The target is a pyridoxamine 5'-phosphate oxidase family protein from Bacteroidota.

Target sequence: MLGELSISEIETVLTNNVVGRLGAHADGKIYIVPVTYVYETGVVYGHTTEGLKIELLRKNPHCCFEVDEIKAIANWQSVIAWGWFEEVKGTEADKVLEKISARLLPLLPSETSYAARMGPTSAGRTSTQLGNSIVYRIVLTEKTGRYER

Starting antibody Fv, numbered sequentially along each chain: VH: EVQLQESGPSLVKPSQTLSLTCSVTGDSNTNLLISWIRKFPGNKLEYMGYIRWNGKTVYHPSLKSRISITRDTSKNQYYLQLNSVTTEDTATYYCASLSNDVWGAGTTVTVSS VL: DIVLTQSPATLSVTPGDSVSLSCRASQSVDRDLHWYQQKSHESPRLLIKYAFIRESGIPSRFSGSGSGTDFTLSINSVETEDFGMYFCQQSESYSETFGGGTKLEIK

Every structure and binding outcome here comes from computation rather than experiment.

## Heavy-chain Leu32 and Leu33

Leu32 grazes the target's Glu98, while Leu33 rests against target Asp94, Lys95 and Glu98, with a backbone hydrogen bond to the last. Does heavy-chain p.Leu32Pro/p.Leu33Glu damage binding?

It does; predicted binding suffers badly, and no reliable complex emerges. Glutamate may be repelled by the two target acids, or proline may distort the loop.

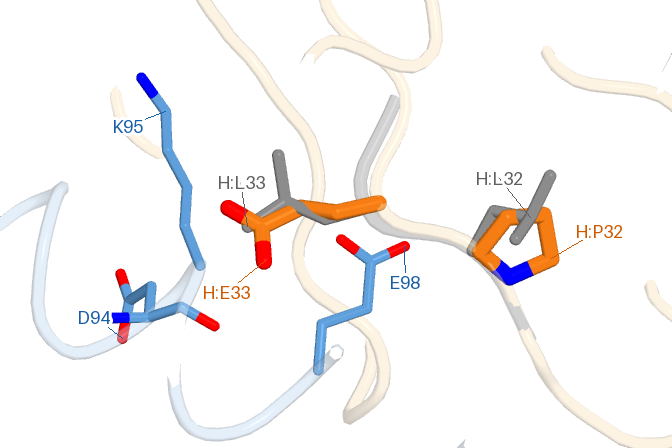
Heavy-chain p.Leu32Pro/p.Leu33Glu overlaid on the parent's pose near target Asp94, Lys95 and Glu98, with old side chains gray, new ones orange and target residues blue. The close-ups each come from a single predicted structure, whose polar contacts are dashed; the text follows the consensus of the predictions, so the two can differ.

## Heavy-chain Tyr50

This tyrosine lies against target Thr91 and Asp94 and hydrogen-bonds to both. Does heavy-chain p.Tyr50Phe raise, lower or preserve binding?

It lowers predicted binding sharply, leaving no dependable pose. Only the hydroxyl is removed, so its hydrogen bonds probably anchor the interface.

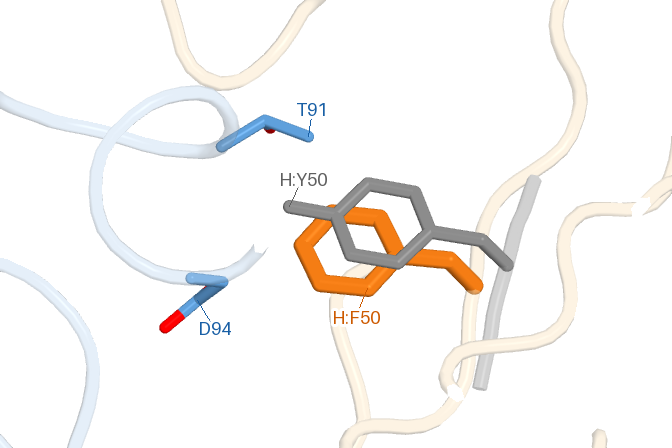
Heavy-chain p.Tyr50Phe beside target Thr91 and Asp94.

## Heavy-chain Leu32 and light-chain Tyr94

Leu32 brushes target Glu98; Tyr94 covers target Gly90 and Thr91. Does heavy-chain p.Leu32His with light-chain p.Tyr94Leu bring stronger binding?

No, modelled binding weakens. Histidine remains peripheral, while the new leucine keeps a backbone hydrogen bond to Thr91 but stops packing against it. That loss is a plausible, though unisolated, cause.

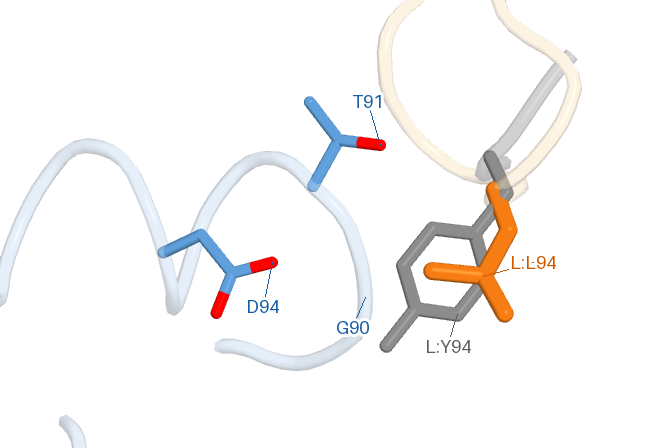
Light-chain p.Tyr94Leu near target Gly90, Thr91 and Asp94.

## Heavy-chain Trp53 and light-chain Glu92

Trp53 leans on target Glu98, and the light chain's Glu92 has no consistent partner. Is heavy-chain p.Trp53Leu with light-chain p.Glu92Asp a stronger binder, a weaker one or unchanged?

A stronger binder, by prediction, and it becomes the parent. Leucine keeps the Glu98 contact and adds a backbone hydrogen bond with target Ser122; aspartate just reaches target Lys89 and Gly90. Either shorter side chain may fit better.

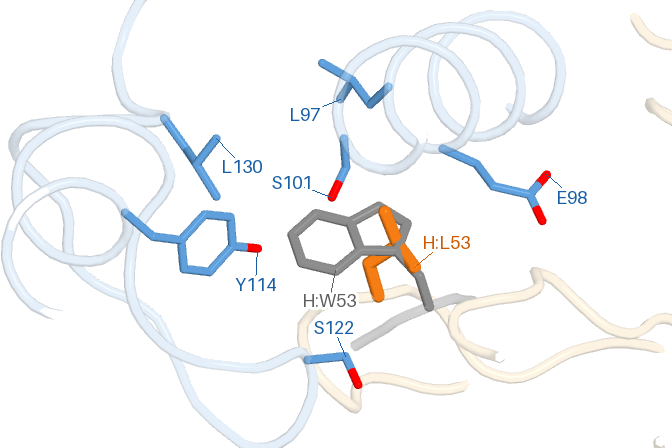
Heavy-chain p.Trp53Leu amid target residues including Leu97, Glu98 and Ser122.

## Light-chain Asp32 and Lys49

Asp32 forms a salt bridge with target Arg137, despite lying near target Glu92. Lys49 hydrogen-bonds to the backbone of target Thr41. Is light-chain p.Asp32Arg/p.Lys49Asn an upgrade?

No, it's a large predicted downgrade. Arginine now faces Arg137, plausibly turning attraction into repulsion. Asparagine only skims target Tyr45, and light-chain Tyr50 loses its hold on that residue.

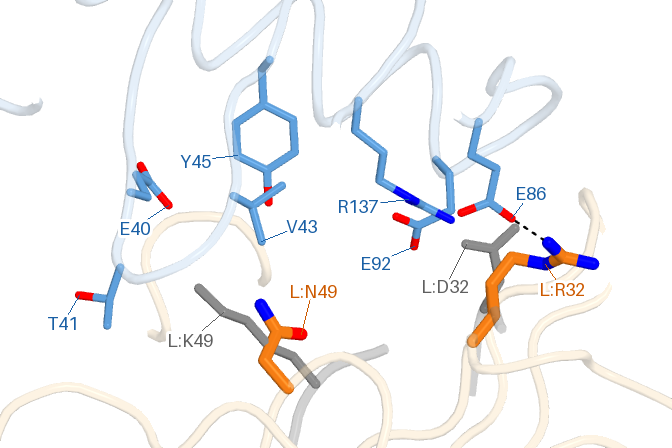
Light-chain p.Asp32Arg/p.Lys49Asn with target residues including Thr41, Tyr45, Glu92 and Arg137.

## Light-chain Tyr50

This CDR-L2 ring touches target Val43, Tyr45, Glu92 and Arg137, hydrogen-bonding to Tyr45 and Glu92. Does light-chain p.Tyr50Thr damage binding?

It doesn't; computed binding improves, and this is the new parent. Threonine retains only the Arg137 contact, but its light-chain neighbors gain: His34 hydrogen-bonds to target Glu92, Lys49 pairs with target Glu40, and Ser91 adds a backbone bond to target Thr91. The ring may have been keeping them from settling in.

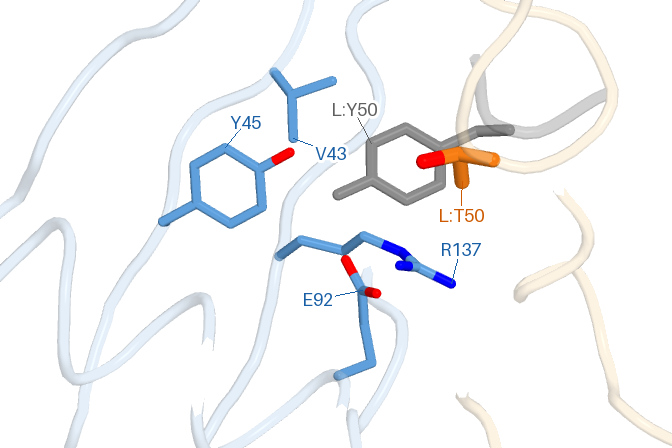
Light-chain p.Tyr50Thr facing target Val43, Tyr45, Glu92 and Arg137.

## Heavy-chain Tyr50 and Leu98

Tyr50 still holds target Thr91 and Asp94, and Leu98 sits against target Lys95. Does heavy-chain p.Tyr50Asp/p.Leu98Phe raise, lower or preserve binding?

It lowers predicted binding greatly. Phenylalanine keeps the Lys95 contact, but aspartate finds no lasting partner, and light-chain Tyr94 slips off Thr91. Losing the tyrosine's hydrogen bonds again probably contributes.

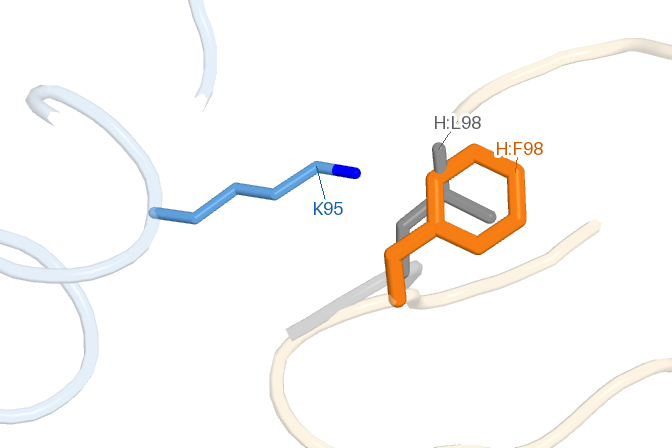
Heavy-chain p.Leu98Phe next to target Lys95.

## Heavy-chain Ser99 and light-chain Glu96

Ser99 touches target Lys95 and hydrogen-bonds to target Glu98. Glu96 meets target Thr91 and forms a salt bridge with Lys95. Does heavy-chain p.Ser99Lys with light-chain p.Glu96Tyr strengthen binding?

No, modelled binding weakens drastically, with no trustworthy pose. Added bulk could be responsible, as could removing an acid and adding a positive charge beside Lys95.

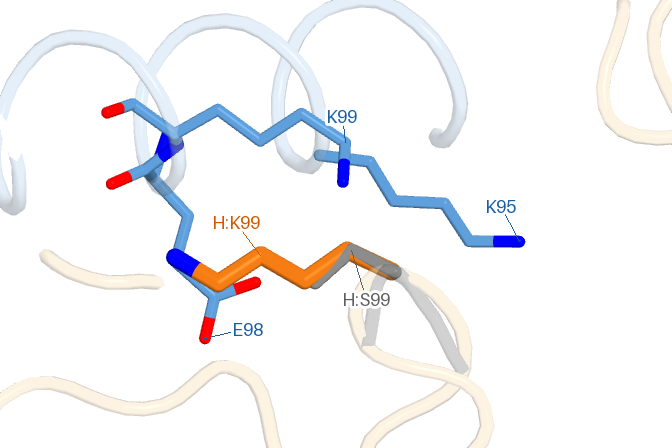
Heavy-chain p.Ser99Lys overlaid on the parent's pose near target Lys95, Glu98 and Lys99.

## Light-chain Ser91

This CDR-L3 serine makes backbone hydrogen bonds with target Thr91 and Glu92, plus a side-chain bond to Glu92. Is light-chain p.Ser91Lys stronger, weaker or unchanged?

It is predicted to be a much weaker binder. The backbone bonds survive, but the side-chain bond goes and the pose shifts. Lysine forms no salt bridge with Glu92, and is probably too long or wrongly charged for a spot near target Lys95.

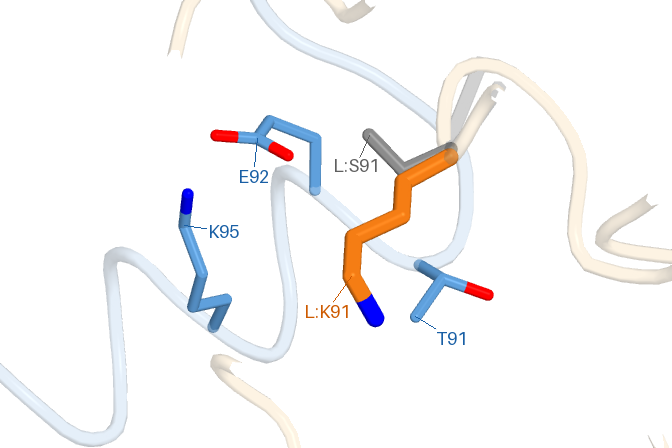
Light-chain p.Ser91Lys among target Thr91, Glu92 and Lys95.

## Heavy-chain Arg52 and light-chain Ser93

Arg52 forms a salt bridge with target Asp94; Ser93 has a backbone hydrogen bond to target Thr91. Is heavy-chain p.Arg52Lys with light-chain p.Ser93Asp an upgrade?

No, it's a sideways move in the predictions, so the parent stays. Lysine preserves the salt bridge, suggesting that either positive residue can serve. Aspartate only brushes target Gly90 and Thr91.

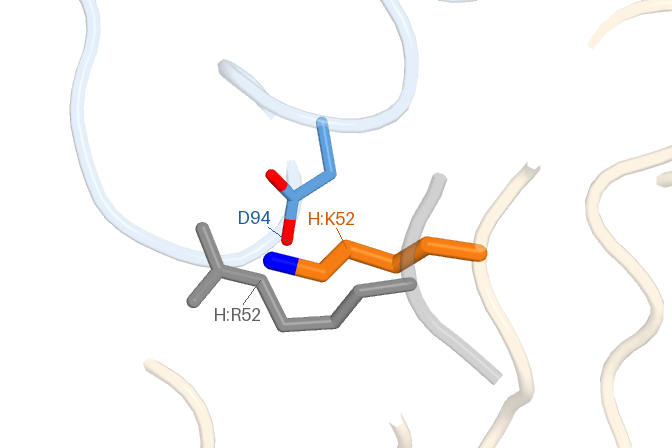
Heavy-chain p.Arg52Lys opposite target Asp94.

## Heavy-chain Leu53 and light-chain Thr50

Leu53 now rests on target Leu97, and Thr50 on target Arg137. Does restoring both aromatics, through heavy-chain p.Leu53Trp and light-chain p.Thr50Tyr, damage binding?

It does; predicted binding suffers. Tryptophan reaches target Glu98, Met118 and Gly119, and tyrosine regains its old partners. But light-chain His34 and Lys49 lose their bonds to target Glu92 and Glu40, supporting the idea that tyrosine obstructs its neighbors.

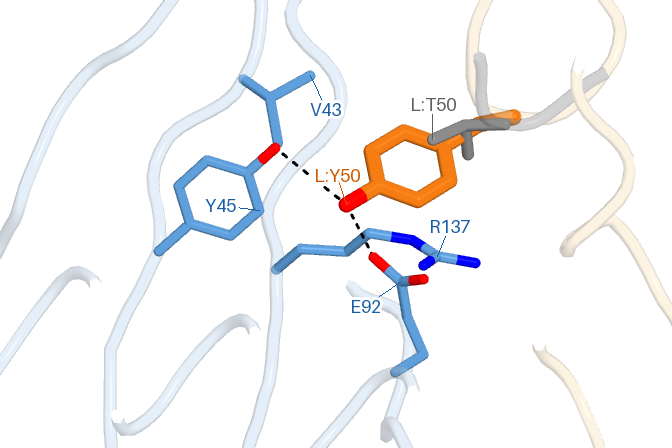
Light-chain p.Thr50Tyr against target Val43, Tyr45, Glu92 and Arg137.

## Light-chain Ser91 and Glu96

Ser91 hydrogen-bonds with target Thr91 and Glu92, while Glu96 touches Thr91 and pairs with target Lys95. Does light-chain p.Ser91Asp/p.Glu96Asp raise, lower or preserve binding?

It raises computed binding and becomes the parent. Asp91 keeps the backbone bonds and takes over the Lys95 salt bridge, while the shorter Asp96 hydrogen-bonds to Thr91. This division of labor seems to outweigh placing an acid near target Glu92, though neither substitution is tested alone.

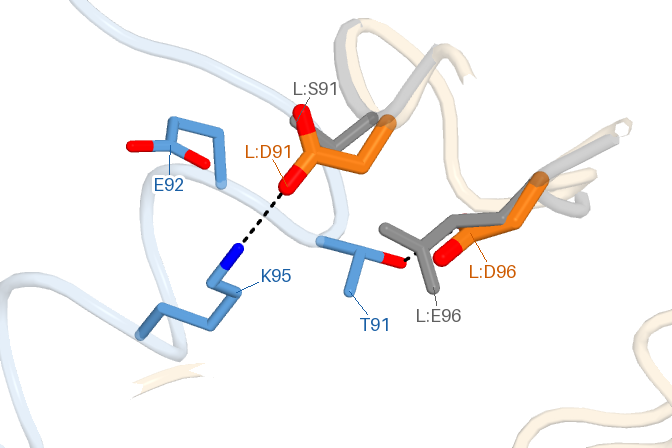
Light-chain p.Ser91Asp/p.Glu96Asp around target Thr91, Glu92 and Lys95.

## Heavy-chain Leu32

This CDR-H1 leucine still only grazes target Glu98. Does heavy-chain p.Leu32Val bring stronger binding?

No; predicted binding roughly matches the parent, which is kept. Valine makes the same glancing contact, so this position probably contributes little directly.

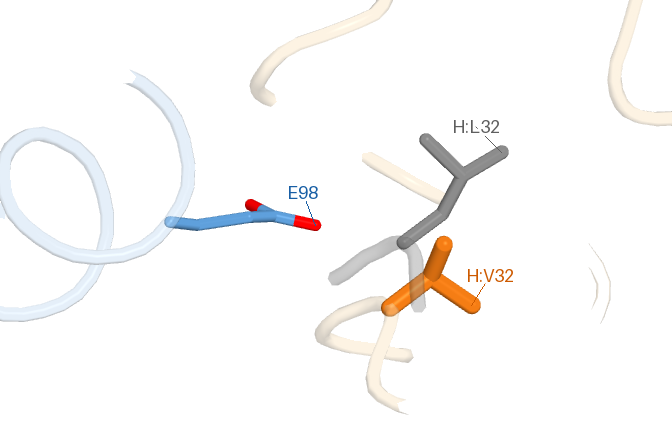
Heavy-chain p.Leu32Val near target Glu98.

## Heavy-chain Leu98

In the current parent, this CDR-H3 leucine only skims target Lys95. Is heavy-chain p.Leu98Phe stronger, weaker or unchanged?

It is a weaker binder in the model, and is dropped. Phenylalanine presses against Lys95, but heavy-chain Ser99 loses its contact there, suggesting crowding. The ring may also have contributed to the earlier decline alongside p.Tyr50Asp.

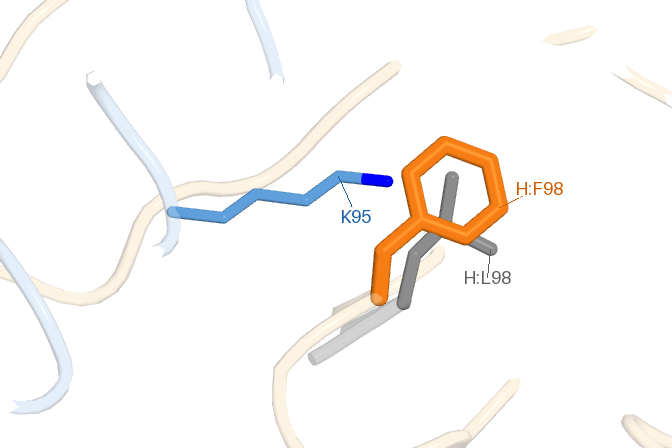
Heavy-chain p.Leu98Phe beside target Lys95.

## What the predictions favor

The best design combines heavy-chain p.Trp53Leu with light-chain p.Tyr50Thr/p.Ser91Asp/p.Glu92Asp/p.Glu96Asp. It is predicted to bind far better than the starting antibody, with a confidently modelled interface.

Final sequence: VH: EVQLQESGPSLVKPSQTLSLTCSVTGDSNTNLLISWIRKFPGNKLEYMGYIRLNGKTVYHPSLKSRISITRDTSKNQYYLQLNSVTTEDTATYYCASLSNDVWGAGTTVTVSS VL: DIVLTQSPATLSVTPGDSVSLSCRASQSVDRDLHWYQQKSHESPRLLIKTAFIRESGIPSRFSGSGSGTDFTLSINSVETEDFGMYFCQQDDSYSDTFGGGTKLEIK

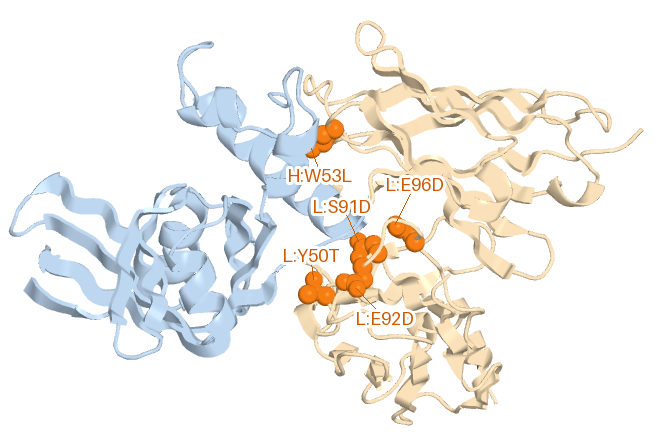
The final complex, with the target pale blue, the binder pale orange and side chains that differ from the start shown as orange spheres.

The interface centers on the target helix from Thr91 to Glu98. The predictions favor tyrosine, hydroxyl included, at heavy-chain 50 and a positive residue at 52. Leucine at heavy-chain 33, serine at 99 and tyrosine at light-chain 94 look worth keeping, although each is only changed in a pair.

On the light chain, they favor short acids: Asp91 for target Lys95, Asp96 for target Thr91, Asp92 for target Lys89 and Asp32 for target Arg137. A small threonine at light-chain 50 appears to let His34 and Lys49 reach the target's Glu92 and Glu40.

They disfavor lysine at light-chain 91, phenylalanine at heavy-chain 98 and, less certainly, a positive charge facing target Arg137. Here, compact side chains with well-matched polar partners tend to do better in the models than large rings that merely touch more surface, with heavy-chain Tyr50 a ring to preserve.